# Side-chain changes in a minibinder against a MarR family regulator

The target was a MarR family winged helix-turn-helix transcriptional regulator from Alphaproteobacteria.

Target sequence: MTIGDPNITPTQYSSMVKLHEYTELSQNHLGRLVGMDKATMQGVVRRLKERRLVDSRPHPGDARRTLLSLTTDGNRLITKLLVNGPAVSRETLKPLNNQEQRQLLELLSKIV

Starting binder sequence: DDIAAEIAELLYRKALEAAKDPKDPKNRAQLERIRAIAAELGARIERAAERLGIDPNDPNYDAKLGMPWVFLLRIESIFRSGQ

Predicted starting complex, target first:
Amino acid sequence: MTIGDPNITPTQYSSMVKLHEYTELSQNHLGRLVGMDKATMQGVVRRLKERRLVDSRPHPGDARRTLLSLTTDGNRLITKLLVNGPAVSRETLKPLNNQEQRQLLELLSKIV
Amino acid sequence: DDIAAEIAELLYRKALEAAKDPKDPKNRAQLERIRAIAAELGARIERAAERLGIDPNDPNYDAKLGMPWVFLLRIESIFRSGQ
């Protein structure tokens, strides 16, 4: 355990993962990617900005809209936390290969 | 690349849609199927984390288990709030 690493909530984690993946996103686009309504996303973003894990700037085409990105600290934190995820995911779906995992996803979409 | 996360996200988005009208018998049946599948996936994720030596008392345990687990926690929250 590293002294000073902050705890983050699942919703904060989801948002940071997408910002890490896409580099920069509008707040509305982030909400769609993580499946959160506008009000919930506003609260999540406010908390992330208060913790200095996310920055914002006005959208160049519409100043009323906001673009979001990770700060240096945000990138450092999410990179540390992502170390285990791929291994957990691979272990979770063993013994299925990649093709069989895709098939499972497709079949589940039909029966749920 | 993270197909487990795609599965969990699929379950989450379908649960979110069905929860808009949980009195509808079709939606209730769908929510019950999703809950059962999510529980099985969650158990697999926890066993995977245990095999990989991830400390269940780690303050960032949920984040370390990754996006599949995070989506499952959001599914659980839907069921808790829809009581």
């Amino acid at each position: 355990m590293t002294i000073g690493d902050p705890n983050i909530t699942p919703t904060q984690y989801s948002s940071m993962v997408k910002l890490h993946e896409y580099t920069e996103l509008s707040q509305n686009h982030l909400g769609r990617l993580v499946g959160m309504d506008k009000a919930t996303m506003q609260g999540v973003v406010r908390r992330l900005k208060e913790r200095r894990l996310v920055d914002s700037r006005p959208h160049p085409g519409d100043a009323r809209r906001t673009l979001l990105s990770l700060t240096t600290d945000g990138n450092r934190l999410i990179t540390k936390l992502l170390v285990n995820g791929p291994a957990v995911s691979r272990e979770t779906l063993k013994p299925l290969n990649n093709q069989e995992q895709r098939q499972l996803l497709e079949l589940l979409s039909k029966i749920v | 690349d993270d197909i487990a996360a795609e599965i969990a996200e699929l379950l989450y988005r379908k649960a979110l849609e069905a929860a808009k009208d949980p009195k509808d018998p079709k939606n209730r049946a769908q929510l019950e199927r999703i809950r059962a599948i999510a529980a099985e996936l969650g158990a697999r994720i926890e066993r995977a984390a245990e095999r990989l030596g991830i400390d269940p008392n780690d303050p960032n345990y949920d984040a370390k288990l990754g996006m599949p687990w995070v989506f499952l926690l959001r599914i659980e929250s839907i069921f808790r709030s829809g009581q």

All structures and binding effects described here were computed, not measured.

## Binder helix 2 and the stretch that follows

Step 1 introduced L16Y/R51N, and the predicted binding outlook was negative. In helix 2, R51 had packed against target E91 and formed a salt bridge with it, whereas the shorter, neutral asparagine offered only a hydrogen bond. Y16, in helix 1, lost leucine's faint contact with target G35. Either loss may have contributed, and the starting design was retained.

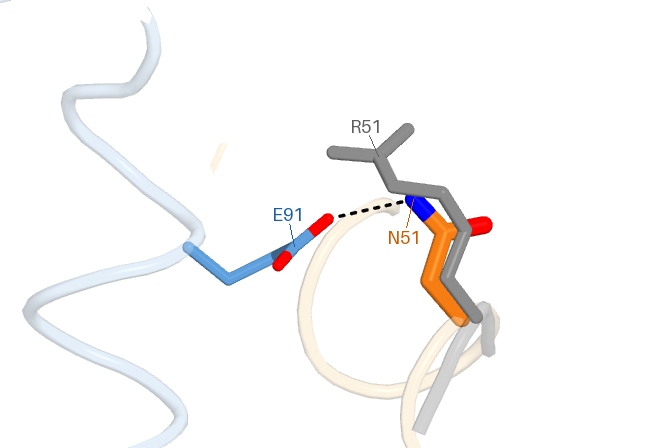
R51N beside target E91, with the old side chain gray, the new one orange and target residues blue. Only one of the repeated predictions is pictured each time, with dashes for its possible hydrogen bonds; only those that persist from model to model count as bonds in the text.

With A63Q/G66M in step 2, predicted binding got worse, and the pair was dropped. In helix 3, A63 had nestled against target Y13 and L81, its backbone hydrogen-bonded to Y13. Glutamine lost these contacts, suggesting limited room. M66 reached from its loop to target L82 and G85 without evidently compensating.

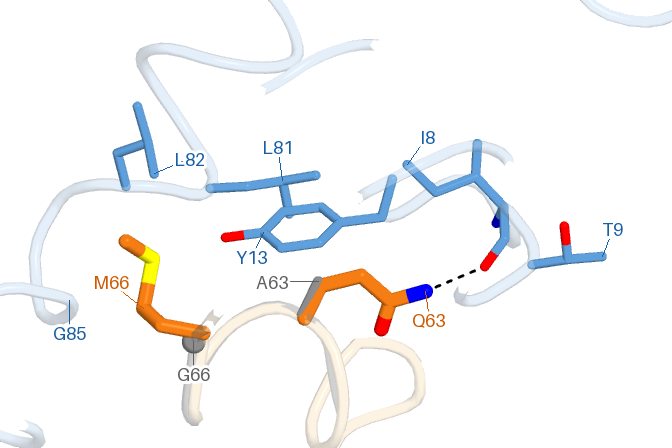
A63Q/G66M near target Y13, L81, L82 and G85.

The computed effect of L41I, in step 3, was roughly neutral, and the change was not adopted. Both hydrophobic isomers only grazed target T92 from helix 2, so the contact appeared indifferent to their branching.

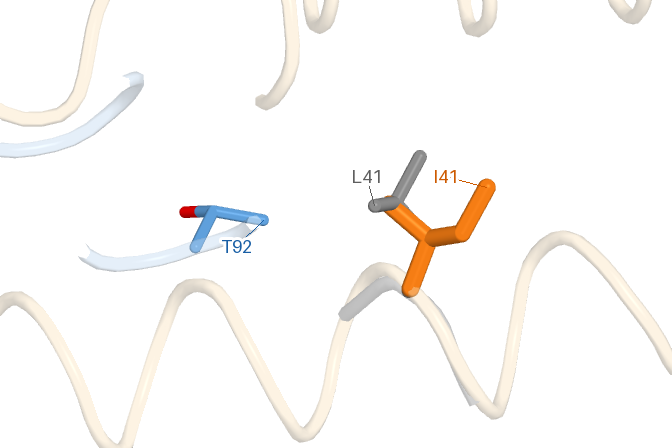
L41I beside target T92.

In step 4, L52A/N60P seemed, in the model, to diminish affinity greatly and was discarded. Alanine was too short to maintain the hydrophobic contact of L52 with target A87 and V88. Proline, with no hydrogen-bond donor, gave up the bond from N60 to the target I8 backbone and lay against target G4 instead of L81.

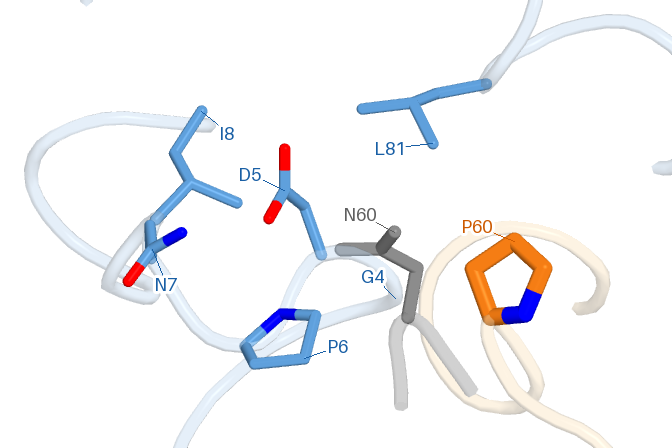
N60P near target G4, I8 and L81.

Our calculations indicated that I54Q/G66I, in step 5, disfavored complex formation, so it was not kept. Q54 hydrogen-bonded to target N84, against which isoleucine had packed, and I66 met target N84, G85 and V88. However, the binder shifted, and its Y12 and R13 lost their hydrogen bonds to the target backbone at R32, L33 and G35. Added bulk at position 66 may have been a liability, although it was never tested alone.

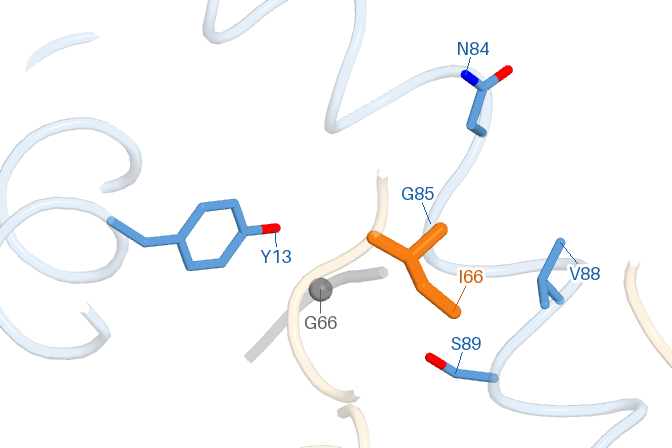
G66I near target N84, G85 and V88.

## Binder helix 1 and neighboring contacts

When I7A/L16I was made in step 6, binding was predicted to be comparable, and the starting design stayed. I7 had filled a hydrophobic patch of target L104, L105 and L108 that alanine scarcely reached, while I16 made no stable contact. Binder L11 moved against target L108, possibly offsetting the loss.

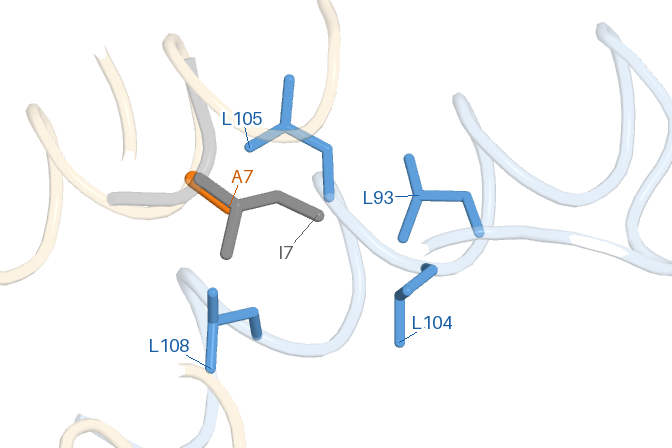
I7A near target L104, L105 and L108.

For K14L/L41N, in step 7, the predicted outlook was strongly negative, and the pair was rejected. K14 had rested on target V112, but the variant yielded no reliable binding arrangement from which to read new contacts. Polar asparagine in place of leucine might have unsettled the binder's own helix packing, although the cause remained unclear.

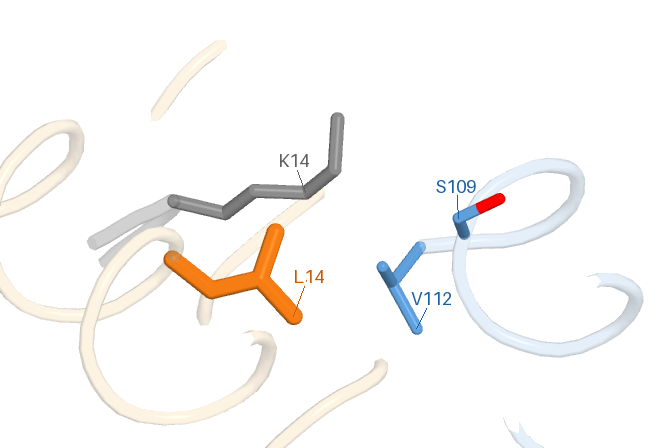
K14L near target S109 and V112, with the variant superimposed on the earlier design's pose.

As for Y12S/A48E in step 8, predicted binding got much worse, and neither change was kept. Y12 had lain against target G35 and hydrogen-bonded to its backbone, which the small serine no longer reached. E48 contacted target V88 and E91, placing one acid near another. The binder shifted, and its R13 lost its bonds to the target backbone. Lost aromatic bulk and charge repulsion were both plausible causes.

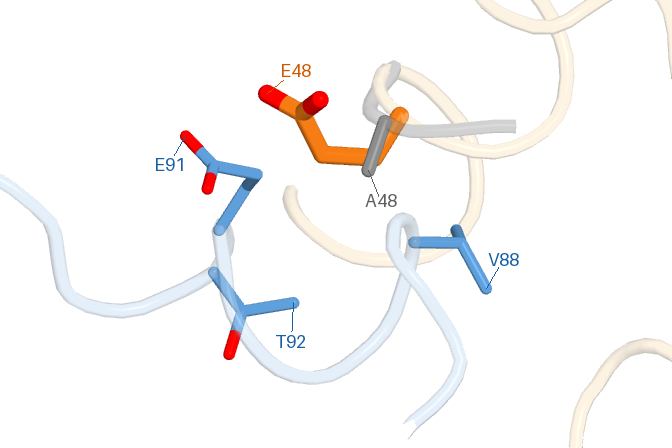
A48E near target V88, E91 and T92, with the old binder superimposed on the new pose.

The computed effect of I7Y/P59Y, in step 9, was highly unfavorable, and the pair was set aside. Y7 contacted target L93 and L108 but left L104 and L105. In the loop, Y59 lay on target N84 and V88, whereas proline had only brushed target N7. The large rings may have displaced the binder, whose Y12 and R13 again lost their hydrogen bonds to the target backbone.

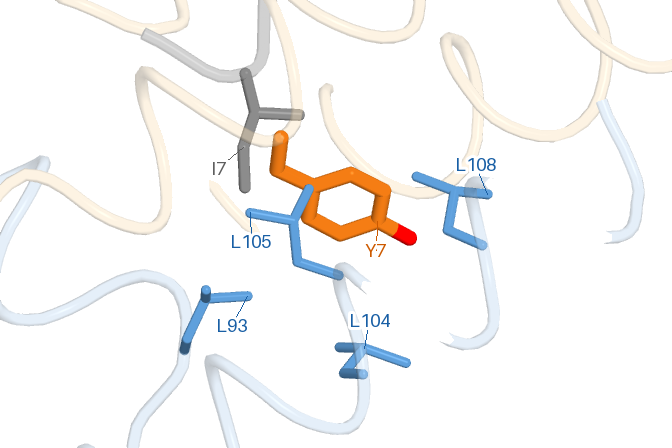
I7Y near target L93, L104, L105 and L108.

In step 10, K14E/R33Q seemed to leave predicted affinity intact and was not adopted. Glutamate rested on target V112 as lysine had, suggesting that this contact did not require a positive charge. Q33, in helix 2, lost arginine's hydrogen bond to the target I111 backbone, while a salt bridge appeared between binder D1 and target R102.

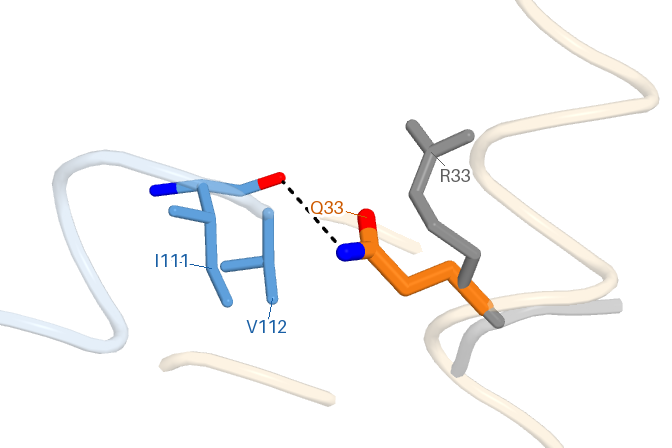
R33Q beside target I111 and V112.

## Binder helices 3 and 4 and the N terminus

Our calculations indicated that M67P, in step 11, favored complex formation, and it became the best design so far. At the start of helix 4, methionine had contacted target Y13, S14 and V17, whereas proline sat against V17 and L82. Proline is often well accommodated in a helix's first turn, and its rigid ring may have suited this hydrophobic surface. Binder N60 switched its hydrogen bond from the backbone of target I8 to that of D5, and binder D1 formed a salt bridge with target R102.

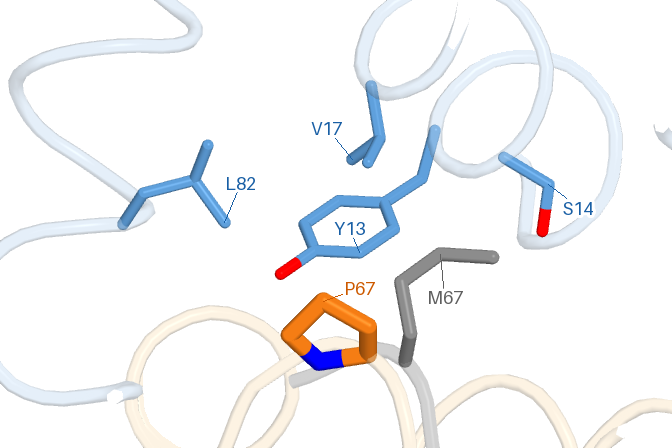
M67P near target Y13, S14, V17 and L82.

When E32R/D62G was added to the M67P design in step 12, binding was predicted to be poorer, and the pair was dropped. Position 32 made no stable target contact with either charge. Glycine removed the contact of D62 with target I3 and may have loosened helix 3. Binder P67 also moved off target V17.

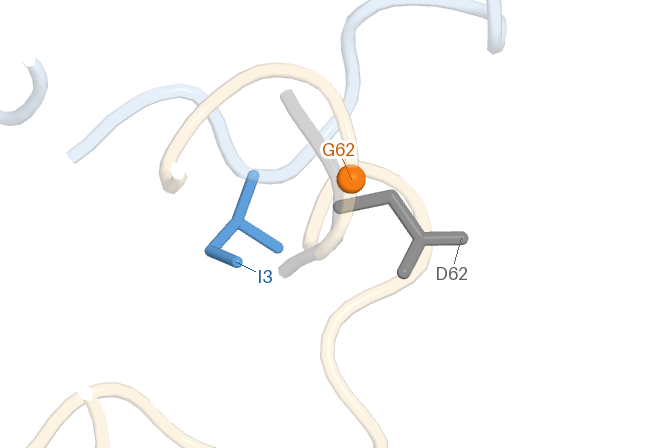
D62G beside target I3.

For D1Q alone, in step 13, the predicted outlook was strongly negative, and aspartate was retained. Neutral glutamine lost the salt bridge to target R102. Farther away, binder Y12 left target G35 and P67 left target V17, so the penalty may have reflected altered seating of the whole binder as well as the missing charge.

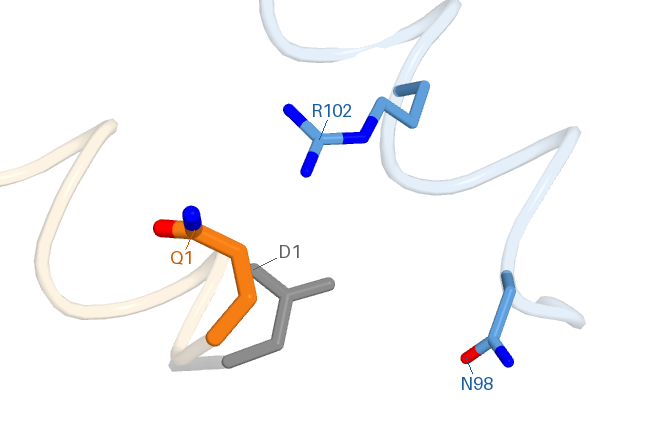
D1Q near target N98 and R102.

With D1Q/D62G in step 14, predicted binding again got much worse, and the M67P design stayed. The salt bridge to target R102 disappeared, G62 only grazed target I3, and binder P67 lost target L82. Because D1Q alone had carried a large penalty, the contribution of D62G could not be established.

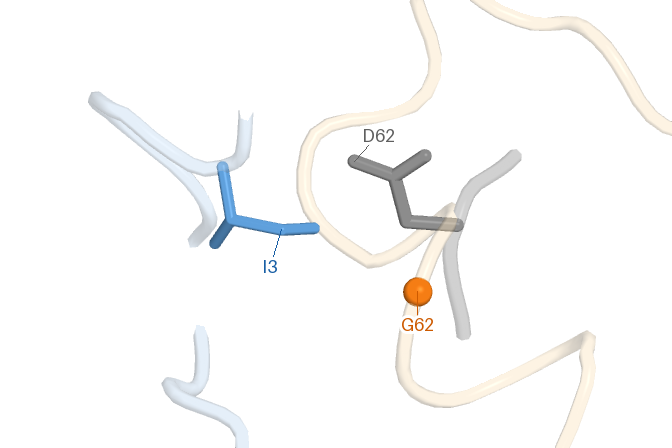
D62G near target I3 in the D1Q/D62G variant.

## Binder helices 1 and 4

The computed effect of Y12F/W69F, in step 15, was favorable, and both changes joined M67P in the best design so far. Lacking the hydroxyl, F12 lost the hydrogen bond to target G35 and only skimmed V34 and G35. Position 69 had no stable target contact before or after. Binder L16, A48 and L52 gained packing against target G35, T92 and E91, respectively. A subtle resettling may have helped, but the contacts did not show which change was responsible.

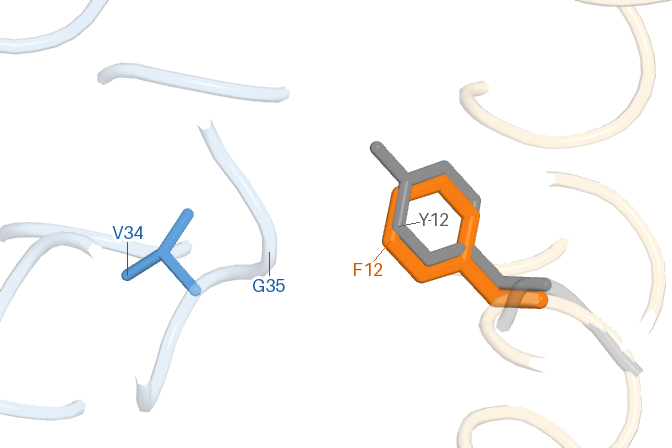
Y12F beside target V34 and G35.

In step 16, D1Q/A4L seemed to leave predicted affinity essentially unchanged and was not carried forward. Leucine kept alanine's contacts with target S89 and L93 and added T92, while binder R44 lost its hydrogen bonds to the target backbone. D1 had only grazed target R102 in this background, which may explain why glutamine was now tolerated, although L4 could also have compensated.

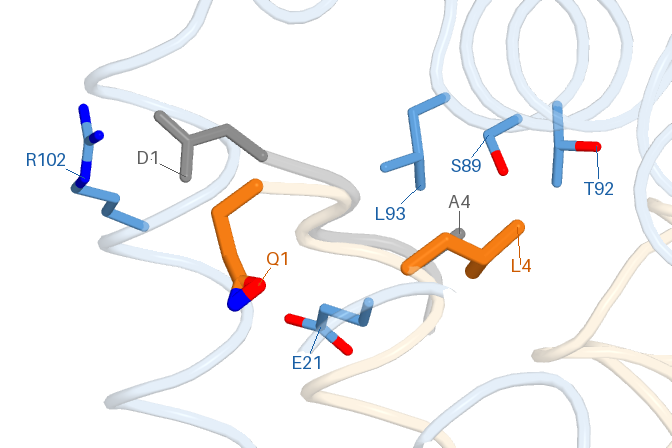
D1Q/A4L near target S89, T92, L93 and R102.

## What the predictions favored at this target

The best design overall carried Y12F/M67P/W69F. It was predicted to bind far better than the starting design, with a confidently modelled interface.

Final binder sequence: DDIAAEIAELLFRKALEAAKDPKDPKNRAQLERIRAIAAELGARIERAAERLGIDPNDPNYDAKLGPPFVFLLRIESIFRSGQ

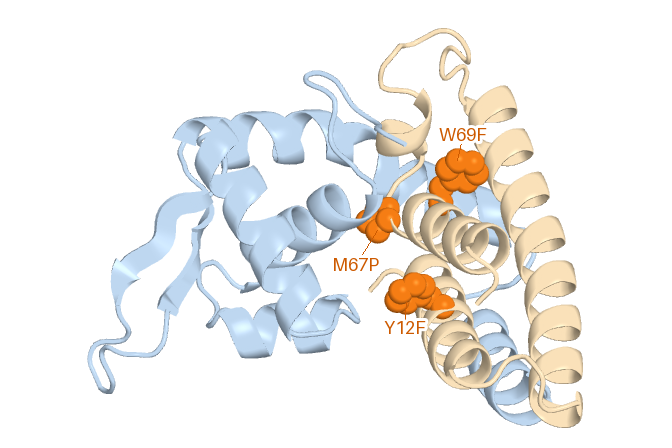
The final complex, with the target pale blue, the binder pale orange and side chains that differ from the start as orange spheres.

The predictions favored a broad hydrophobic contact surface. Binder I3, A4, I7, L10 and I37 covered the region around target L93, L104, L105 and L108, although alanine was tolerated at position 7 in one pair. Binder L52 supplied a sizeable aliphatic group to target A87 and V88, and the small A63 fitted against target Y13 and L81. Proline at position 67, against target V17 and L82, was the only predicted gain traced to a single change.

Polar contacts accompanied this packing: binder R13 bonded to the target backbone at R32 and L33, R44 to that at T92 and K94, and N60 to that at D5, while R51 paired with target E91. The predictions favored an aromatic ring at binder position 12 without requiring its hydroxyl, and aspartate at position 1 when it paired with target R102.

They argued against bulky residues at binder positions 59, 63 and 66, tyrosine at 7, an acid at 48, asparagine at 41 or 51, alanine at 52, proline at 60 and glycine at 62. Each was tested only within a pair, so these cautions remained tentative. Every variant that visibly shifted the binder also lost the hydrogen bonds of its R13 and was predicted to bind worse, despite gaining new contacts.